# Substitutions in a minibinder against a RidA family protein

The target was a RidA family protein from Flavobacterium sp.

Target sequence: MSNRKFITTGVNIPKTSAPISQAVVAGNYCHISGQISVDSEGKFIDGTIEEQTELAFNNLLAVLKKTGFSINEIVFIDIAFTNLKDLEFVNPYFDSLFEVARKPARTIYQAAALPAGAKIKVMAIAIKDNI

Starting minibinder: SDETRGQIRRVGQSTFEFGRKQSKEAAELGEEFNAAAERALELEESQGSEALAREVERLADRVARGAKRLAARGQGRVAFFFLVMYRRLRRLAS

Predicted complex (target, then binder):
Amino acid sequence: MSNRKFITTGVNIPKTSAPISQAVVAGNYCHISGQISVDSEGKFIDGTIEEQTELAFNNLLAVLKKTGFSINEIVFIDIAFTNLKDLEFVNPYFDSLFEVARKPARTIYQAAALPAGAKIKVMAIAIKDNI
Amino acid sequence: SDETRGQIRRVGQSTFEFGRKQSKEAAELGEEFNAAAERALELEESQGSEALAREVERLADRVARGAKRLAARGQGRVAFFFLVMYRRLRRLAS
Repeated sequence: MSNRKFITTGVNIPKTSAPISQAVVAGNYCHISGQISVDSEGKFIDGTIEEQTELAFNNLLAVLKKTGFSINEIVFIDIAFTNLKDLEFVNPYFDSLFEVARKPARTIYQAAALPAGAKIKVMAIAIKDNI
Repeated sequence: SDETRGQIRRVGQSTFEFGRKQSKEAAELGEEFNAAAERALELEESQGSEALAREVERLADRVARGAKRLAARGQGRVAFFFLVMYRRLRRLAS
């Protein structure tokens, strides 16, 4: 039987009116929707790139925790910026999230705009080590 | 958990490595930060998670003062990095 789990709500997981799940678990794969600097009610919290990075990644990790996947199981991260110079701050922050031997694959780009005027948006794919 | 302890150690080490690249003041704060993280992990092993949390809380004043000095020297982005890393360390220790 094909079992997919669609994660839409949970403790510390931002509410959204967008037509998406915050994560979908399909077999041993987990896809996490792009996260930006919003509070738990889905209200955009504007701020510096440093502030937005912290909240966006906290949101990503909160969704990940609800899926039952661990940070060590993240294999791919997509990071969109509206200003690529912001990578200078985000790189040391990003590096601190992962064990040296388990850093995920990553893509980085500058978008013309992000939802709500966000400076950063992050999404992840995780694969379960144990089946 | 072993995963959480690993993350605490990584936060300390990353903060040390970052500070060393910035300035003498940032290097000193990064060293203090990492030493406190290591001491907190030792206390957890001997005294449990509440001791870990208390030791991390004791770092707050040093980080706040160090960040203020860095900002006063025109290193506001560096100062903010230390504040972000401290908040992450505190969350991991709770």

All structures and effects described here were computed, not measured in experiments.

## Round 1: F18Y/F80I

Binder residue F18, in helix 1, rested against target P92, while F80, in helix 4, lay against target E50 and E51. F18Y/F80I was expected to enhance affinity and became the current lead. Y18 still met P92, and I80 retained only E50. Elsewhere, binder E3 reached target I71 and binder V84 reached target F89, although binder R91 lost its hydrogen bond to target N58. The smaller side chain at 80 may have let the helices settle closer, but neither substitution was tested alone.

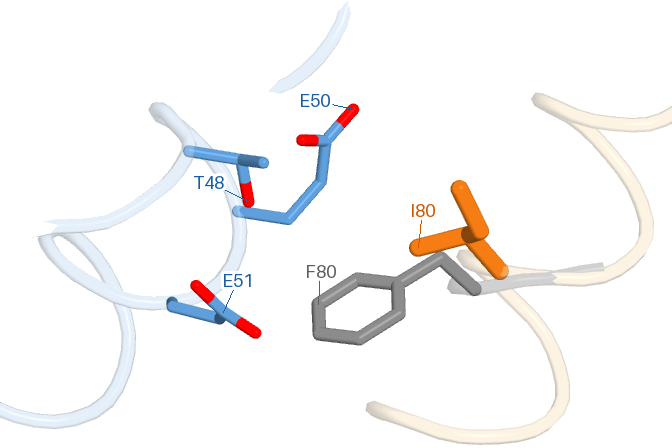
F80I near target T48, E50 and E51, with the old side chain gray, the new one orange and target residues blue. In every panel, a dashed line is a polar contact in that particular model; a bond that most other predictions lack is treated as absent in the text.

## Round 2: F81A/R91N

In helix 4, F81 contacted target F89 and P92, and R91 grazed target N58. The pair was expected to reduce affinity and was discarded. A81 only brushed target E50, N91 had no stable partner, and binder E3 and R88 lost contacts. A new salt bridge from binder R77 to target D86 apparently could not compensate for these losses, including the ring's hydrophobic packing.

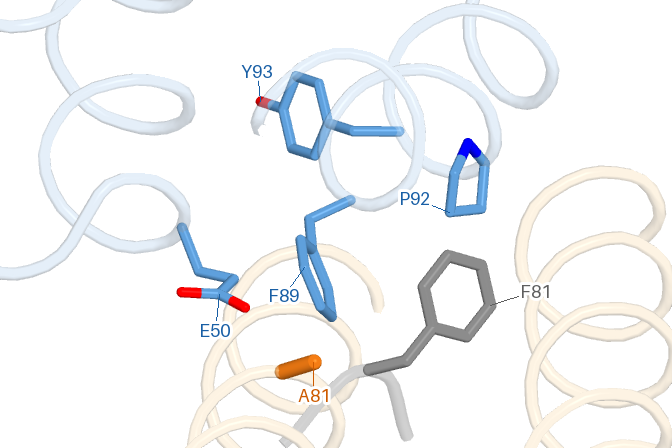
F81A with target E50, F89, P92 and Y93.

## Round 3: E17Y/R77I

E17 in helix 1 sat near the like-charged target D95, and R77 in helix 4 formed a salt bridge with target E50. A large reduction in affinity was expected from E17Y/R77I. The variant could not be placed reliably on the target, leaving no contacts to explain the result.

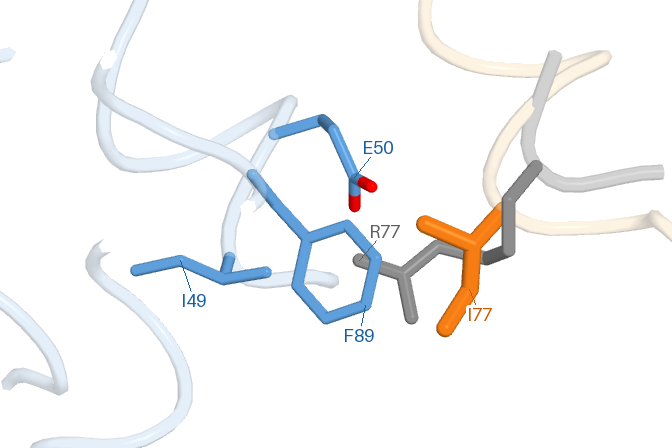
R77I with target I49, E50 and F89.

## Round 4: R77K

Here lysine alone replaced R77, the partner of target E50. This was expected to enhance affinity, and the variant became the current lead. K77 kept the positive charge but gave up the salt bridge and only skimmed target E88. The bridge was evidently dispensable, though the contacts did not explain the gain.

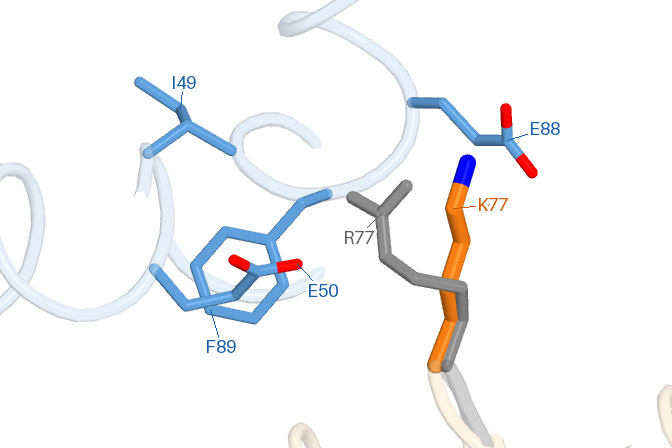
R77K with target I49, E50, E88 and F89.

## Round 5: E3R/V84F

E3 in helix 1 touched target S70 and I71 and hydrogen-bonded to the I71 backbone. V84 in helix 4 nestled among target E54, F89 and Y93. Together, the substitutions were expected to reduce affinity sharply, and no dependable complex emerged. Phenylalanine may have been too bulky for the valine's place, but the charge reversal could also have contributed.

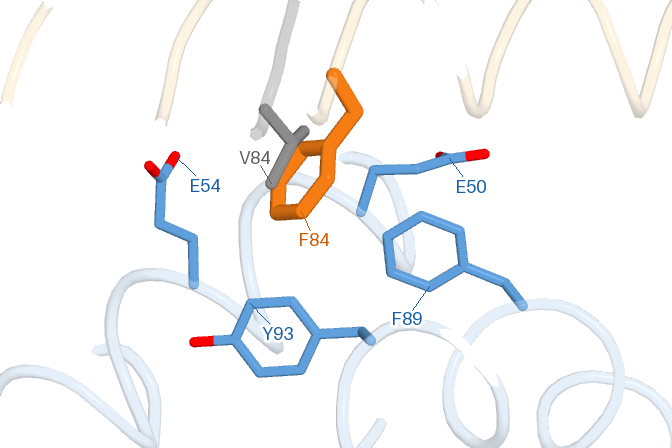
V84F with target E50, E54, F89 and Y93.

## Round 6: E3K/F81M

This round changed E3, beside target S70 and I71, and F81, against target F89 and P92. Affinity was expected to fall steeply. M81 preserved the ring's partners and binder S14 gained a hydrogen bond to target D95, but K3 retained only S70. Losing the hold on I71 may have been costly, as may exchanging a rigid ring for a flexible chain.

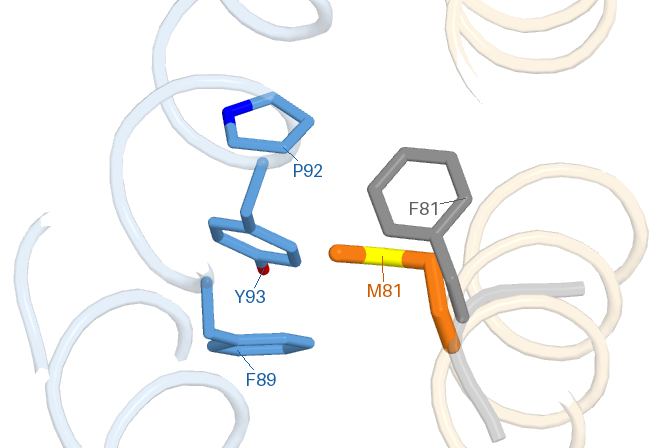
F81M with target F89, P92 and Y93.

## Round 7: F81A/R91L

F81 lay against target F89 and P92, and R91 against target N58. F81A/R91L was expected to reduce affinity greatly. Its binding mode was uncertain. Both variants containing A81 had now fared poorly, suggesting a need for the ring, although both also replaced R91.

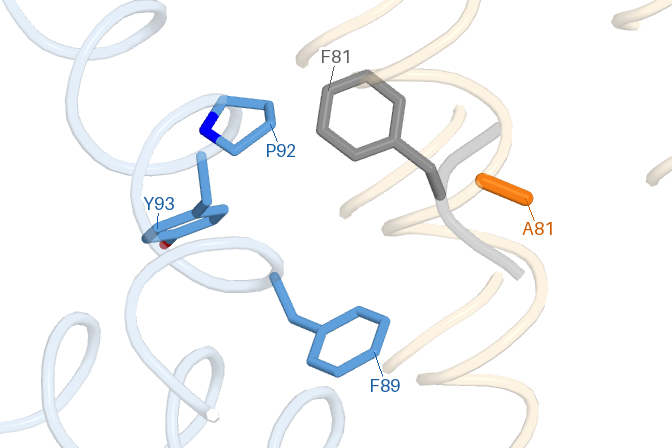
F81A with target F89, P92 and Y93.

## Round 8: R87Y

R87 in helix 4 lay along target E54 and formed a salt bridge with it. Tyrosine here was expected to reduce affinity substantially. Y87 hardly reached E54, and contacts also vanished between binder E3 and target S70 and I71, and between binder M85 and target S96. A neutral ring could not replace the charge pair, which probably helped seat the whole binder.

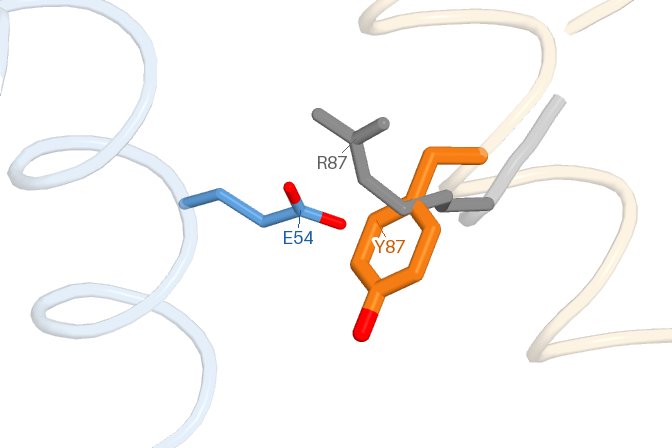
R87Y with target E54.

## Round 9: R10H/Y18F

R10 in helix 1 formed a salt bridge with target D95, hydrogen-bonded to the D95 and F98 backbones, and touched S96 and F98, close to the target's positive K103. Binder Y18 met target P92. The expected reduction in affinity was large. H10 kept the backbone bonds and packing and added target E99, while F18 still met P92. Losing the salt bridge without a replacement was a plausible cause, though the missing tyrosine hydroxyl might also have mattered.

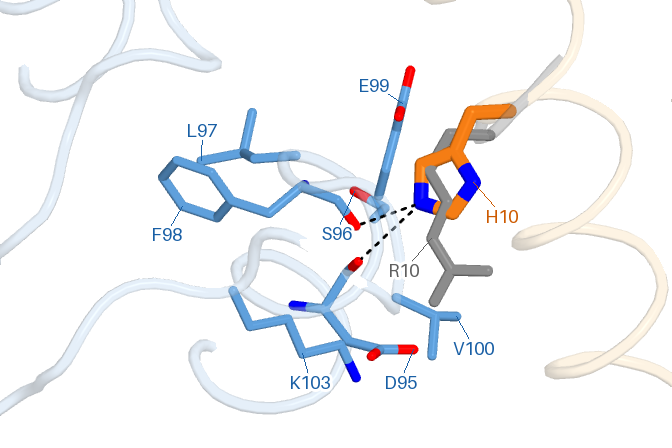
R10H with target D95, S96, F98, E99 and K103.

## Round 10: K77A/R88F

In helix 4, K77 had marginal contact with target E88, and R88 leaned on target L97. K77A/R88F was expected to reduce affinity severely. Without a credible model of the complex, the loss could not be traced to either position, though both had given up a positive charge.

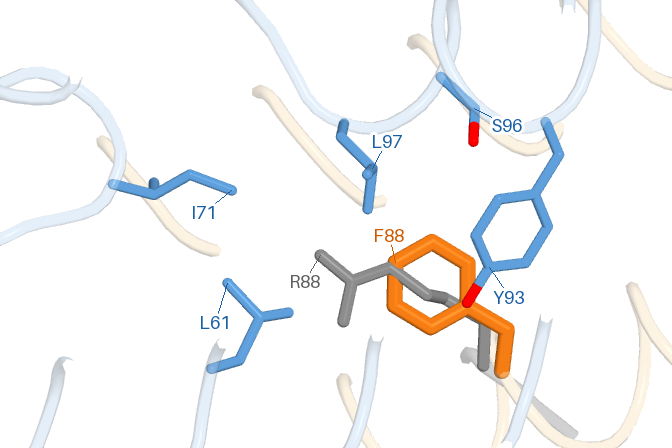
R88F with target L61, I71, Y93, S96 and L97.

## Round 11: E3G/R10N

E3 held target S70 and I71, while R10 engaged target D95, S96 and F98. Replacing both was expected to reduce affinity. G3 made no lasting contact, and N10 hydrogen-bonded to the target's S96 and F98 backbones without pairing with D95. The smaller residues probably left helix 1 less well anchored.

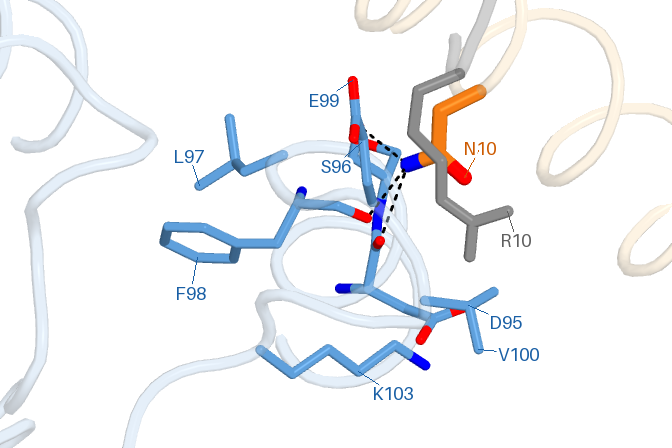
R10N with target D95, S96, F98 and K103.

## Round 12: Q7V/R88V

Q7 in helix 1 lightly touched target I71, and R88 contacted target L97. The two valines were expected to reduce affinity markedly, and the binder found no convincing position. Short, branched side chains may have lacked the necessary reach, but there were no contacts to confirm this.

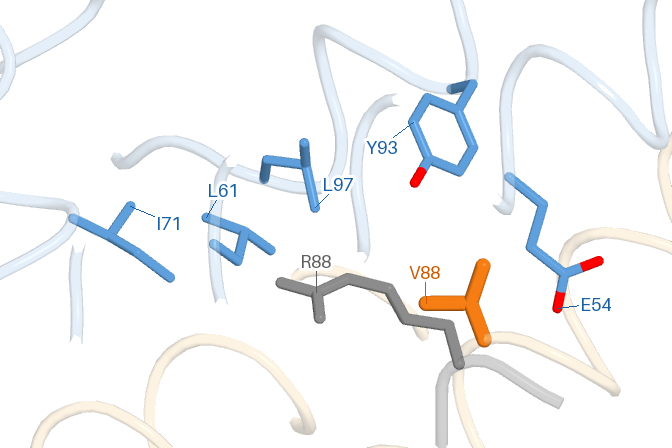
R88V with target E54, L61, I71, Y93 and L97.

## Round 13: R10T/E17R

R10 supplied the salt bridge to target D95, while E17 placed a negative charge near that same aspartate. R10T/E17R was expected to enhance affinity and became the current lead. R17 took over the bridge, and T10 stayed against target S96 and F98. Binder S14 gained contact with target D95, and binder M85 with target Y93. Moving the arginine likely preserved the attraction to D95 while removing a repulsion, something rounds 9 and 11 had not done.

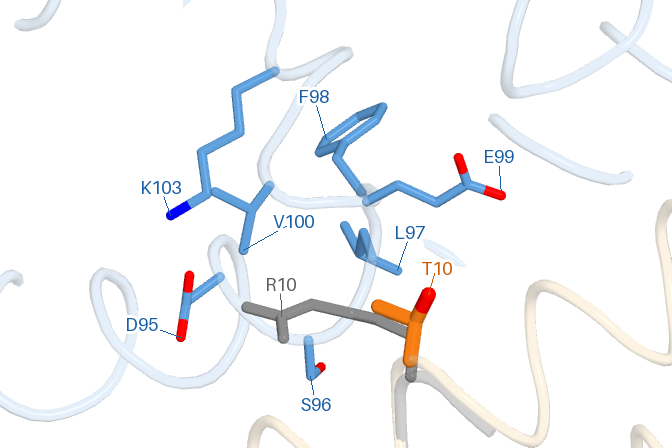
R10T with target D95, S96, F98 and K103.

## Round 14: F81Y/R88Y

F81 contacted target F89 and P92. R88 now lay along target Y93 and L97 and hydrogen-bonded to S96. Tyrosines at both positions were expected to reduce affinity. Y81 gained a hydrogen bond to target S96 but left F89, and Y88 kept only L97. Contacts along helix 1 also shifted. The new polar interaction apparently did not repay the lost aromatic packing.

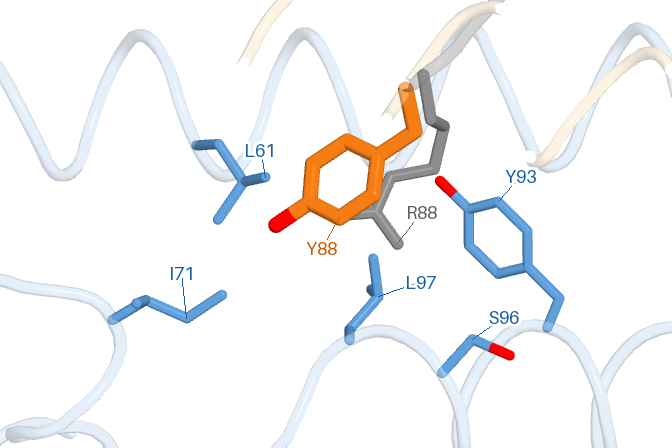
R88Y with target L61, I71, Y93, S96 and L97.

## Round 15: S14Y/V84L

S14 in helix 1 sat against target D95 and S96, and V84 against target F89 and Y93. Enlarging both was expected to reduce affinity considerably. No trustworthy arrangement was obtained. Crowding at either site was plausible, and at 84 it would agree with round 5.

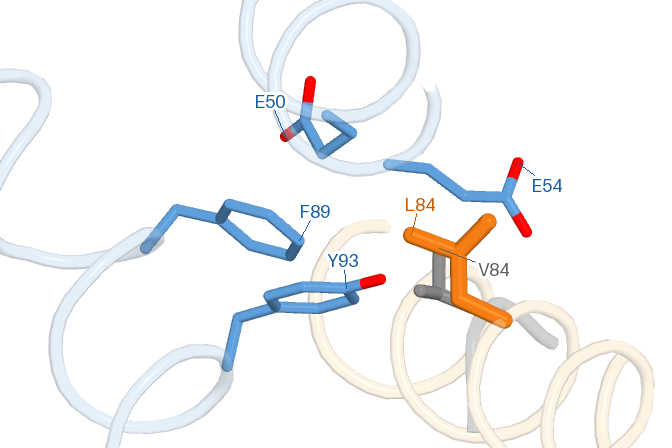
V84L with target E50, E54, F89 and Y93.

## Round 16: G6I/S14A

In helix 1, G6 scarcely reached target E99, while S14 touched target D95 and S96. This pair was expected to enhance affinity and became the current lead. I6 made fuller contact with E99, and A14 kept the serine's partners. Isoleucine probably filled empty space, and both replacements may have stabilized the helix, though their contributions were not separated.

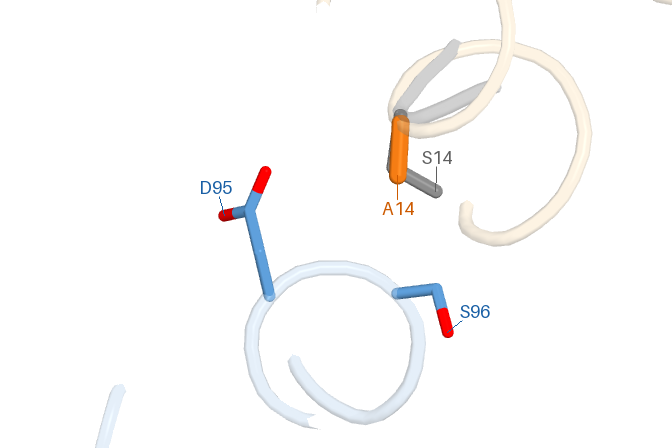
S14A with target D95 and S96.

## Round 17: Q7L/R88A

Q7 rested on target I71. R88 contacted target Y93 and L97 and hydrogen-bonded to target S96, including its backbone. Q7L/R88A was expected to reduce affinity strongly, and the complex could not be modelled with confidence. Alanine could supply neither arginine's reach nor its side-chain hydrogen bonds, a likely cost, although Q7L may have shared responsibility.

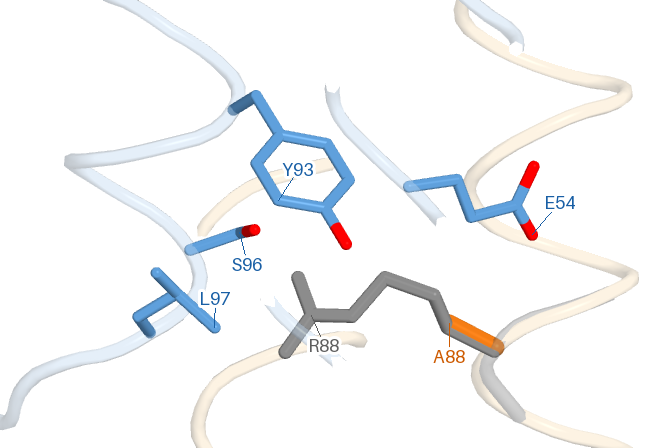
R88A laid onto the earlier design's pose, with target E54, Y93, S96 and L97.

## The final design

The best design was the lead from round 16, carrying G6I/R10T/S14A/E17R/F18Y/R77K/F80I. Its interface was confidently modelled, and it was expected to bind far more tightly than the starting minibinder.

Final sequence: SDETRIQIRTVGQATFRYGRKQSKEAAELGEEFNAAAERALELEESQGSEALAREVERLADRVARGAKRLAARGQGKVAIFFLVMYRRLRRLAS

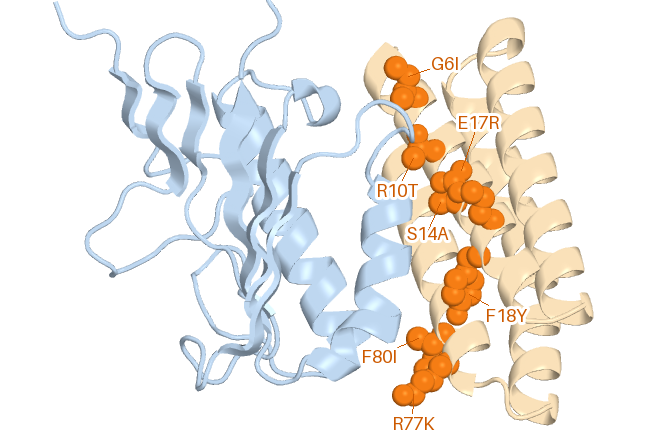
The final complex, with the target pale blue, the binder pale orange and side chains that differ from the start as orange spheres.

## What the target wants from a binder

On binder helix 4, the predictions favored a hydrophobic center: F81 against target F89 and P92, a compact V84 against target F89 and Y93, and M85 against target Y93 and S96. Arginines flanked it, with R87 pairing with target E54 and R88 combining packing on target Y93 and L97 with hydrogen bonds to S96. Lysine was preferred to arginine at 77, and I80 met target E50.

On helix 1, they favored E3 and Q7 beside target I71, isoleucine at 6 against target E99, small residues at 10 and 14 beside target S96, arginine at 17 opposite target D95, and an aromatic ring at 18 against target P92.

The predictions argued against added bulk at 14 or 84, replacing E3, F81, R87 or R88, and leaving target D95 without a positive partner. Of these warnings, only the one for R87 rested on a single substitution; the others were inferred from pairs.